Tuning a minibinder against a C-GCAxxG-C-C family protein

The starting design was a helical minibinder of 94 residues. It sat against a largely helical patch of its target, a C-GCAxxG-C-C family protein from Sporomusaceae, where the two ends of the target chain came together. Every structure and outcome here was computed, not measured.

Target sequence: MADAVQQWACERVHQCYWQNDWNCARTQLVLQCEAAQLSLPALWAEAMAGLHGAGGYGAQCGLVEGMLVFLGLQGAMSKESAEEISLRCRDFAAAFESRFGSLLCRKLRPQGFPEDGPSHACEMLTAQAVAFARQWLLAEKLQGKMD

Starting binder: GIVTFRDFVETGSPLAAIKLFEQQVDPLLRDSRAAPPATGAAIRRRVVELAARFLAATSEEAIEAVFRDMGALGRRYPSPEATPDDREILDVPD

Computed backbone of the complex, before any changes:
Amino acid sequence: MADAVQQWACERVHQCYWQNDWNCARTQLVLQCEAAQLSLPALWAEAMAGLHGAGGYGAQCGLVEGMLVFLGLQGAMSKESAEEISLRCRDFAAAFESRFGSLLCRKLRPQGFPEDGPSHACEMLTAQAVAFARQWLLAEKLQGKMD
Amino acid sequence: GIVTFRDFVETGSPLAAIKLFEQQVDPLLRDSRAAPPATGAAIRRRVVELAARFLAATSEEAIEAVFRDMGALGRRYPSPEATPDDREILDVPD
């Protein structure tokens, strides 16, 4: 199953990048909502436009930002407190840093955000992060953190 | 958002499979919290083992076996550690 999730992520990320021309933050948010069968208003997806390493500055990775927004959306719909949502976001950020080595776009993508579009290396990182986020959500559920 | 076994079979989607797994796990996790601590811990241990098998599964048959074993776990009333082997747990007509 983990390999099938990775393949789904590869296929969907490729479409998001090359057919929709979305950045990593929007891609992460949209795909997590799709996987969770959560309705995502278009304005929320559009608001992700600048969250790719702070507009390309190389700060926090859009793959983290998109997931944090997803956790906020999911938590709000489930009536979680702001404190509960923040703790889940902190736990995800720690897990992401442990898995990928950094939260910073400049460290994850040494060449930054080329205007020519992503290389296959950037696309693969995005697919790995999307699949990782799905597996993290399952692991979190098994620890009893979600009702 | 409820996913049925039919939805998984018709699409072959890993998302449908994961959603179905989560839906089947929810009552087990709820039961584990309501059970005595030792029983609850045993249920969660079995669920973690099923999750590992689910993530490692590379065939539809392996995934179906996971769902069959999870259904059998949900029907059992004694400690999960006293559960018969998988064939006895899965004694449900195909």

The binder's second helix supplied most of the interface. Its Pro14, Leu15, Ala17 and Ile18 covered the target's Met1, Ala4, Val5, Trp8 and Ala35. Further along, its Phe21 met target Leu138, while its Glu22, Asp26 and Leu29 gathered around target Lys141, with Asp26 forming a salt bridge. Binder Phe54, Leu55, Ala57 and Ile63 surrounded the target's N-terminus. This design was the first baseline, meaning the best so far, from which each mutant was made.

The K19I mutant was predicted to bind far tighter than the baseline. On the binder's second helix, Lys19 had only grazed target Ala36 and Gln37, whereas isoleucine settled against Gln37. The pose shifted, bringing binder Pro14, Leu15 and Ile18 onto target Gln7, Glu34 and Ala4, respectively, at the cost of some earlier contacts. A compact, uncharged side chain probably let the helix seat better. K19I was carried forward.

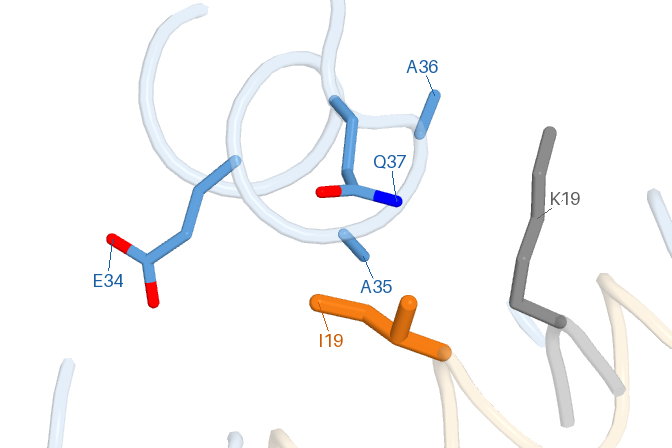
K19I near target Glu34 through Gln37, with the old side chain gray, the new one orange and target residues blue. The close-ups each come from a single predicted structure, whose polar contacts are dashed; the text counts only contacts that most of the models share.

Predicted affinity for T58F fell sharply. Thr58, in the loop after the binder's third helix, had rested against target Met1 and Ala2. The mutant could not be placed reliably, so the idea that a large ring crowded the target's N-terminus remained a guess.

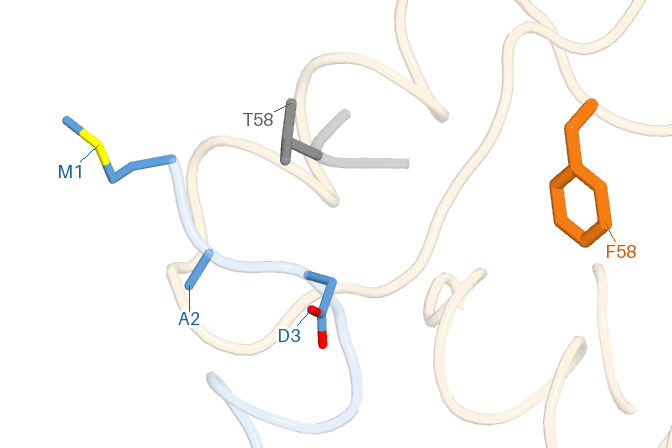
T58F laid onto the earlier design's pose, beside target Met1, Ala2 and Asp3.

With L15W, computed affinity worsened greatly. Leu15, on the binder's second helix, had touched target Trp8, Glu34 and Ala35. Tryptophan lost Ala35, and the backbone hydrogen bond from binder Gly1 to target Gln37 also went. The site seemed to suit leucine better than a broad, rigid ring.

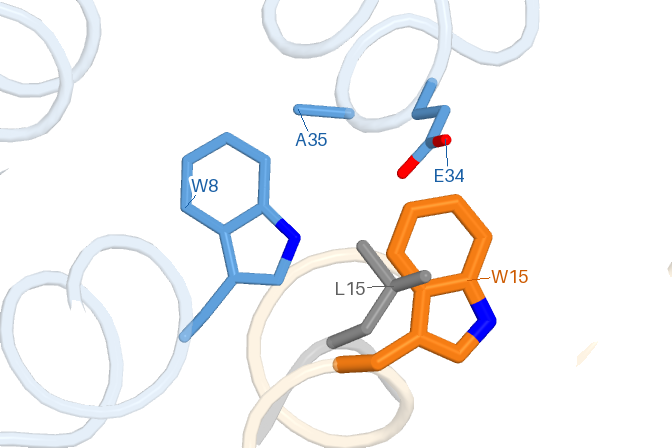
L15W with target Trp8, Glu34 and Ala35.

Under L29Y, modelled binding was much worse. At the far end of the same helix, Leu29 had lain against target Lys141 and Leu142. Tyrosine kept Leu142 but traded Lys141 for Lys145, and binder Arg44 lost its hydrogen bond to the target backbone. The larger side chain may have unsettled this end, despite a new salt bridge from binder Asp26 to target Lys145.

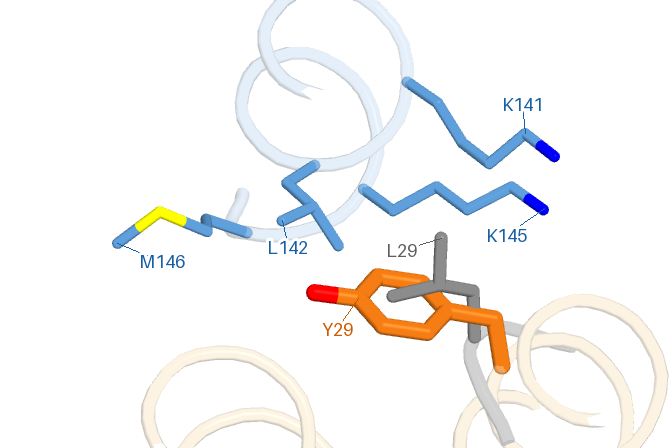
L29Y among target Lys141, Leu142, Lys145 and Met146.

Against the baseline, I18L was expected to bind more weakly. Ile18, on the binder's second helix, had nestled against target Ala4, Val5 and Trp8. Leucine met target Arg134 instead, and binder Pro14 lost target Gln7 and Trp8. The two side chains are the same size but branch at different carbons, which suggested that shape mattered here.

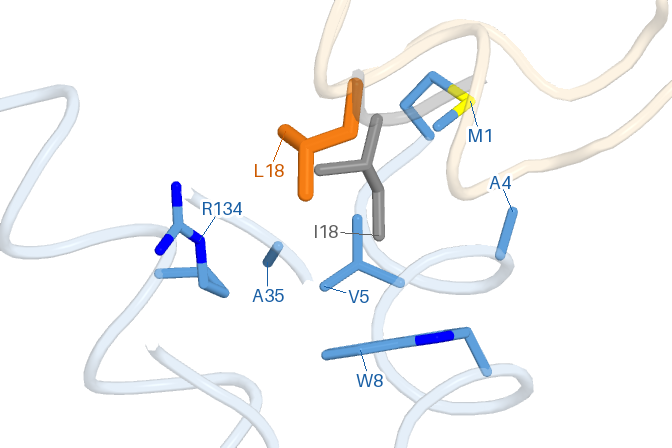
I18L with target Ala4, Val5, Trp8 and Arg134.

Predicted affinity for E60P went up. Neither Glu60 nor its replacement, early in the binder's fourth helix, made lasting contact with the target, so contacts did not explain the gain. Proline often suits a helix's first turn and may have steadied the nearby loop. The baseline became K19I+E60P.

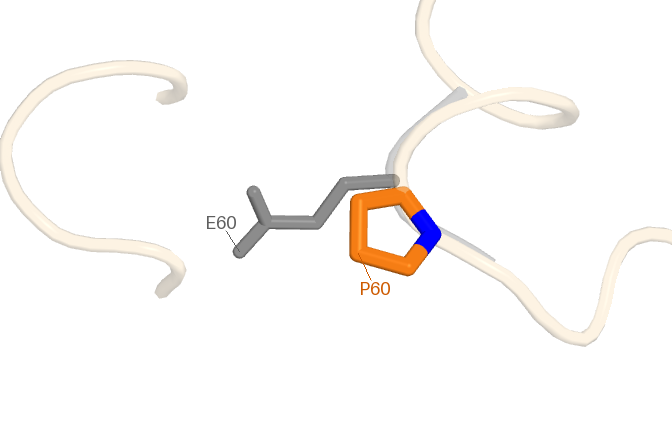
E60P, with no target residue close enough to draw.

G1Q worsened computed affinity considerably. At the binder's N-terminus, glutamine kept the backbone hydrogen bond that Gly1 had made to target Gln37. Elsewhere, binder Gln23 gained a hydrogen bond to that residue, while binder Ile18 and Thr58 lost target Ala4 and Ala2. The local contacts offered no clear reason for so large a drop.

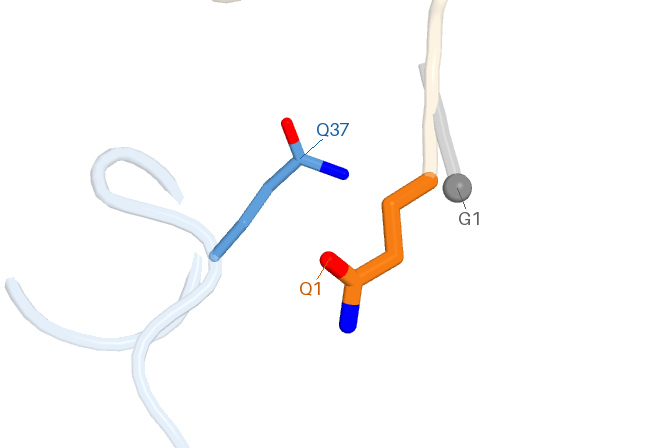
G1Q beside target Gln37.

With I19E, predicted binding was far worse. Binder Ile19 had leaned on target Gln37, which glutamate scarcely reached. The pose shifted, and several contacts reverted to those of the starting design. Since lysine and glutamate both fared poorly, this position appeared to prefer a nonpolar side chain to either charge.

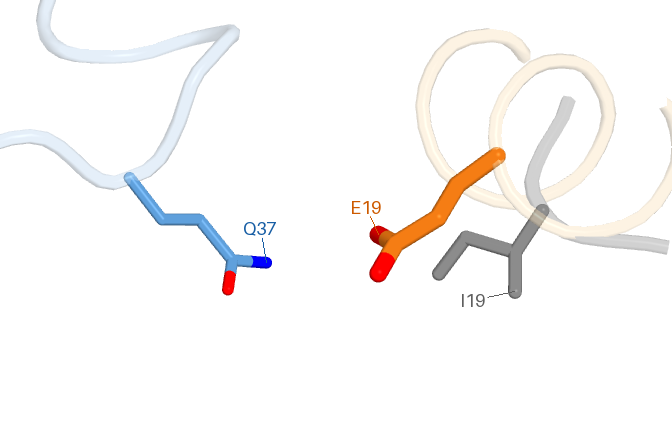
I19E near target Gln37, with the old binder laid onto the new pose.

The I18A mutant was predicted to bind much more weakly. In this baseline, binder Ile18 bridged target Ala4, Val5, Trp8 and Arg134. With alanine, no dependable pose emerged, plausibly because a lone methyl group could not fill that space.

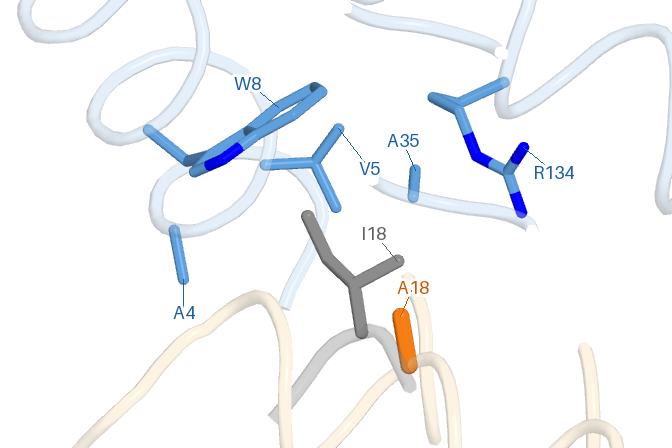
I18A with target Ala4, Val5, Trp8 and Arg134.

Modelled affinity for P14R dropped steeply. Pro14, early in the binder's second helix, had fitted against target Ala4, Gln7 and Trp8. Arginine added a hydrogen bond to Gln7 and a salt bridge to target Glu11, but both it and binder Ile18 were now off Ala4. The polar gains apparently could not replace proline's close fit and rigidity.

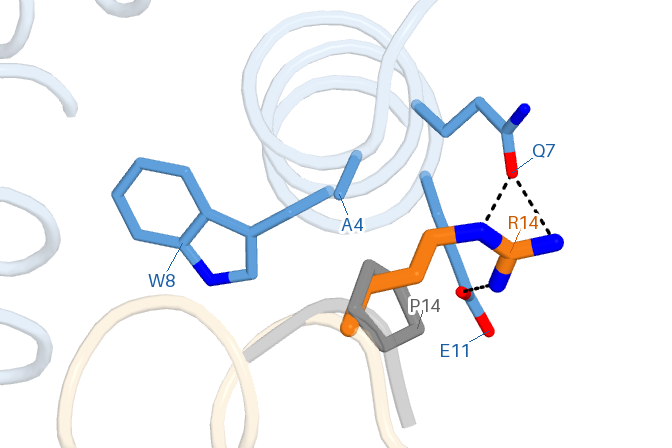
P14R with target Ala4, Gln7, Trp8 and Glu11.

After the I18Y change, computed affinity worsened greatly. Of the target residues around binder Ile18, tyrosine kept only Val5, while adding Met1. The pose moved, and binder Pro14 left target Gln7 and Trp8. The ring was probably too bulky for a site that matched isoleucine's shape.

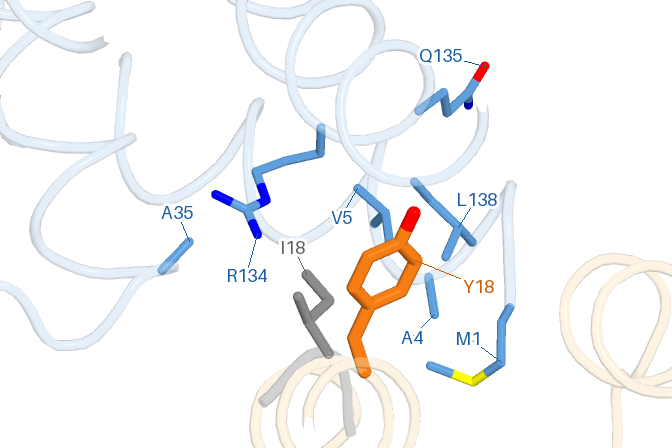
I18Y with target Met1, Ala4, Val5 and Arg134.

Under V48N, predicted binding was essentially unaffected. Val48, on the binder's third helix, had touched target Leu142, and asparagine did likewise. This contact seemed to tolerate a small polar side chain. The baseline kept valine.

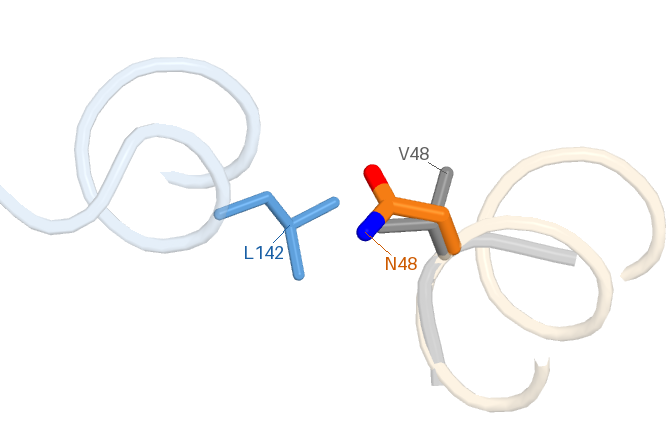
V48N beside target Leu142.

The F54N mutant was expected to bind less tightly than the baseline. Phe54, also on the binder's third helix, had just brushed target Ala4 and Val5, and asparagine made no consistent contact. Next door, binder Leu55 moved from target Leu138 to Gln135, so the ring may have helped position its neighbor on a hydrophobic partner.

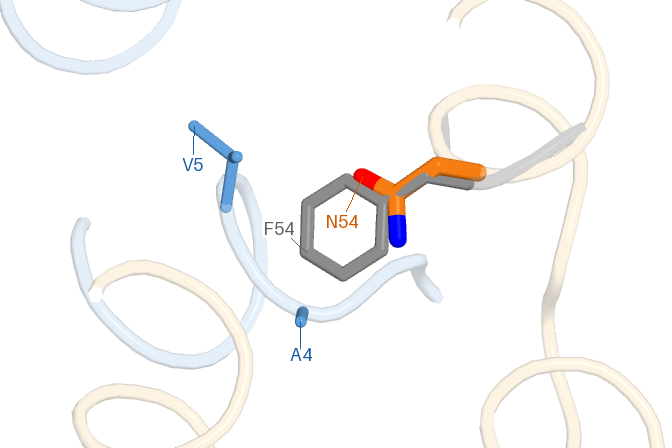
F54N near target Ala4 and Val5.

Predicted affinity for I18L, this time on the baseline containing E60P, went down. The binder's leucine held target Trp8 and Arg134 but lost Ala4 and Val5. Both leucine mutants gave up that pair, supporting the idea that isoleucine's branching helped it reach them.

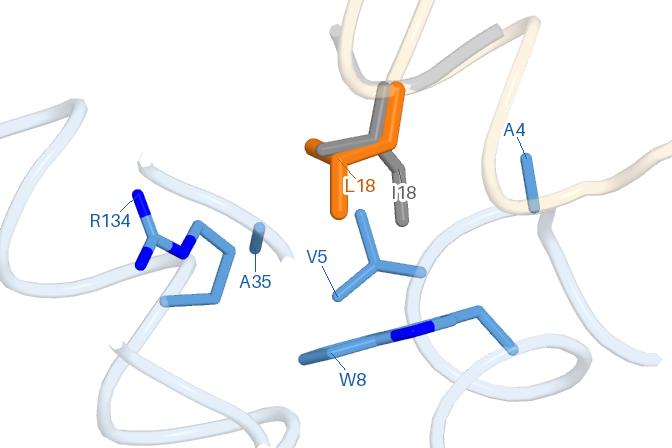
I18L among target Ala4, Val5, Trp8, Ala35 and Arg134.

With R44Y, computed affinity was roughly maintained. Arg44, on the binder's third helix, had hydrogen-bonded to the backbone of target Leu142. Tyrosine preserved that bond, perhaps explaining the tolerance, although binder Val48 lost touch with the same leucine. The change was not kept.

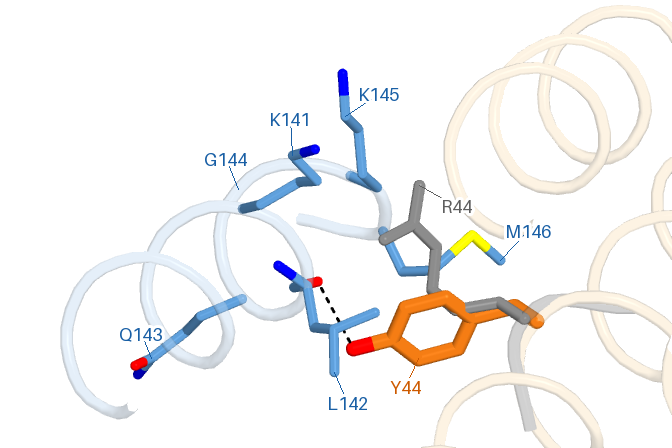
R44Y alongside target Lys141 through Met146.

Under V48Y, modelled binding was worse. Tyrosine retained binder Val48's contact with target Leu142 and added a hydrogen bond to its backbone, so the contacts did not account for the decline. Given that asparagine was tolerated, bulk was a possible cause.

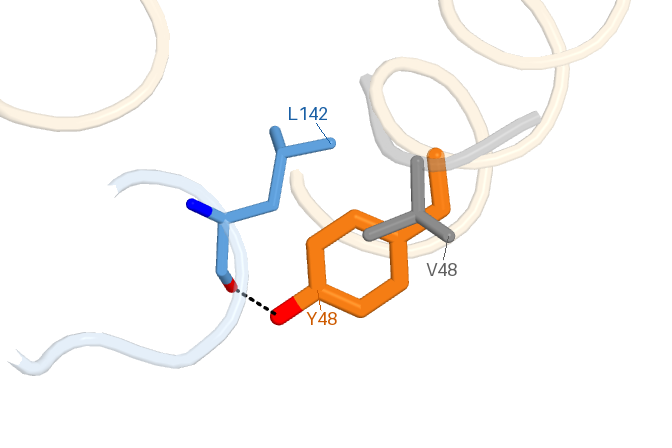
V48Y beside target Leu142.

The I63Y mutant was predicted to bind about as well as the baseline. Ile63, on the binder's fourth helix, had hardly reached target Ala4. Tyrosine lay against target Met1 and Ala4 and hydrogen-bonded to the Ala4 backbone, while binder Thr58 exchanged target Met1 for Asp3. The added contacts brought no clear benefit, and isoleucine stayed.

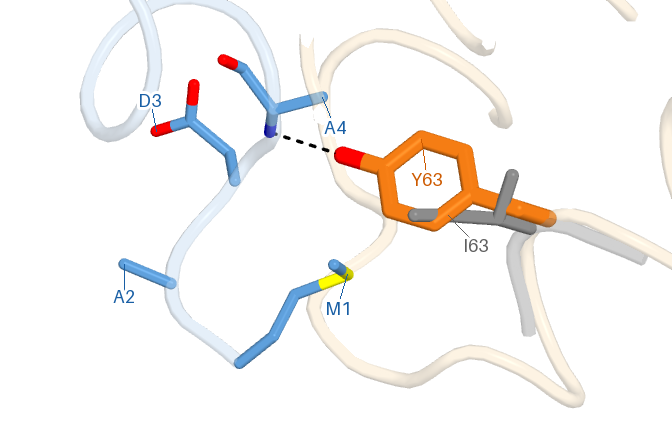
I63Y with target Met1 through Ala4.

The best design overall was K19I+E60P. It had a confidently modelled interface and was predicted to bind far better than the start.

Final binder: GIVTFRDFVETGSPLAAIILFEQQVDPLLRDSRAAPPATGAAIRRRVVELAARFLAATSPEAIEAVFRDMGALGRRYPSPEATPDDREILDVPD

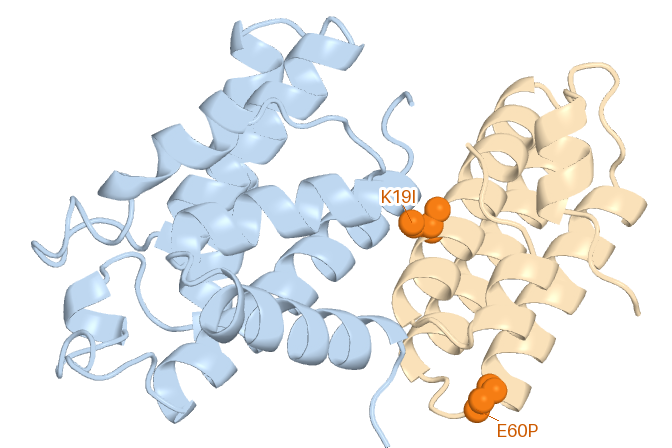
The final complex, with the target pale blue, the binder pale orange and the K19I+E60P side chains as orange spheres.

The predictions favored a binder helix with closely fitted nonpolar side chains: Pro14 and Leu15 around target Trp8, Ile18 between target Ala4, Val5, Trp8 and Arg134, and Ile19 against target Gln37. Toward the target's C-terminus, binder Phe21 and Leu55 covered Leu138, and binder Leu29 lay on Lys141 and Leu142. Binder Glu22 and Asp26 formed salt bridges with target Arg134 and Lys141, though neither was varied. Around this core, the predictions favored a binder with Gly1, Phe54, Thr58 and Pro60, and allowed either hydrogen bond donor tried at position 44, a small side chain at 48, and isoleucine or tyrosine at 63. They argued against charge at binder positions 14 and 19, aromatic bulk at 15, 18, 29, 48 and 58, and shrinking or reshaping Ile18. On this target, preserving the fit appeared to matter more than adding hydrogen bonds or salt bridges.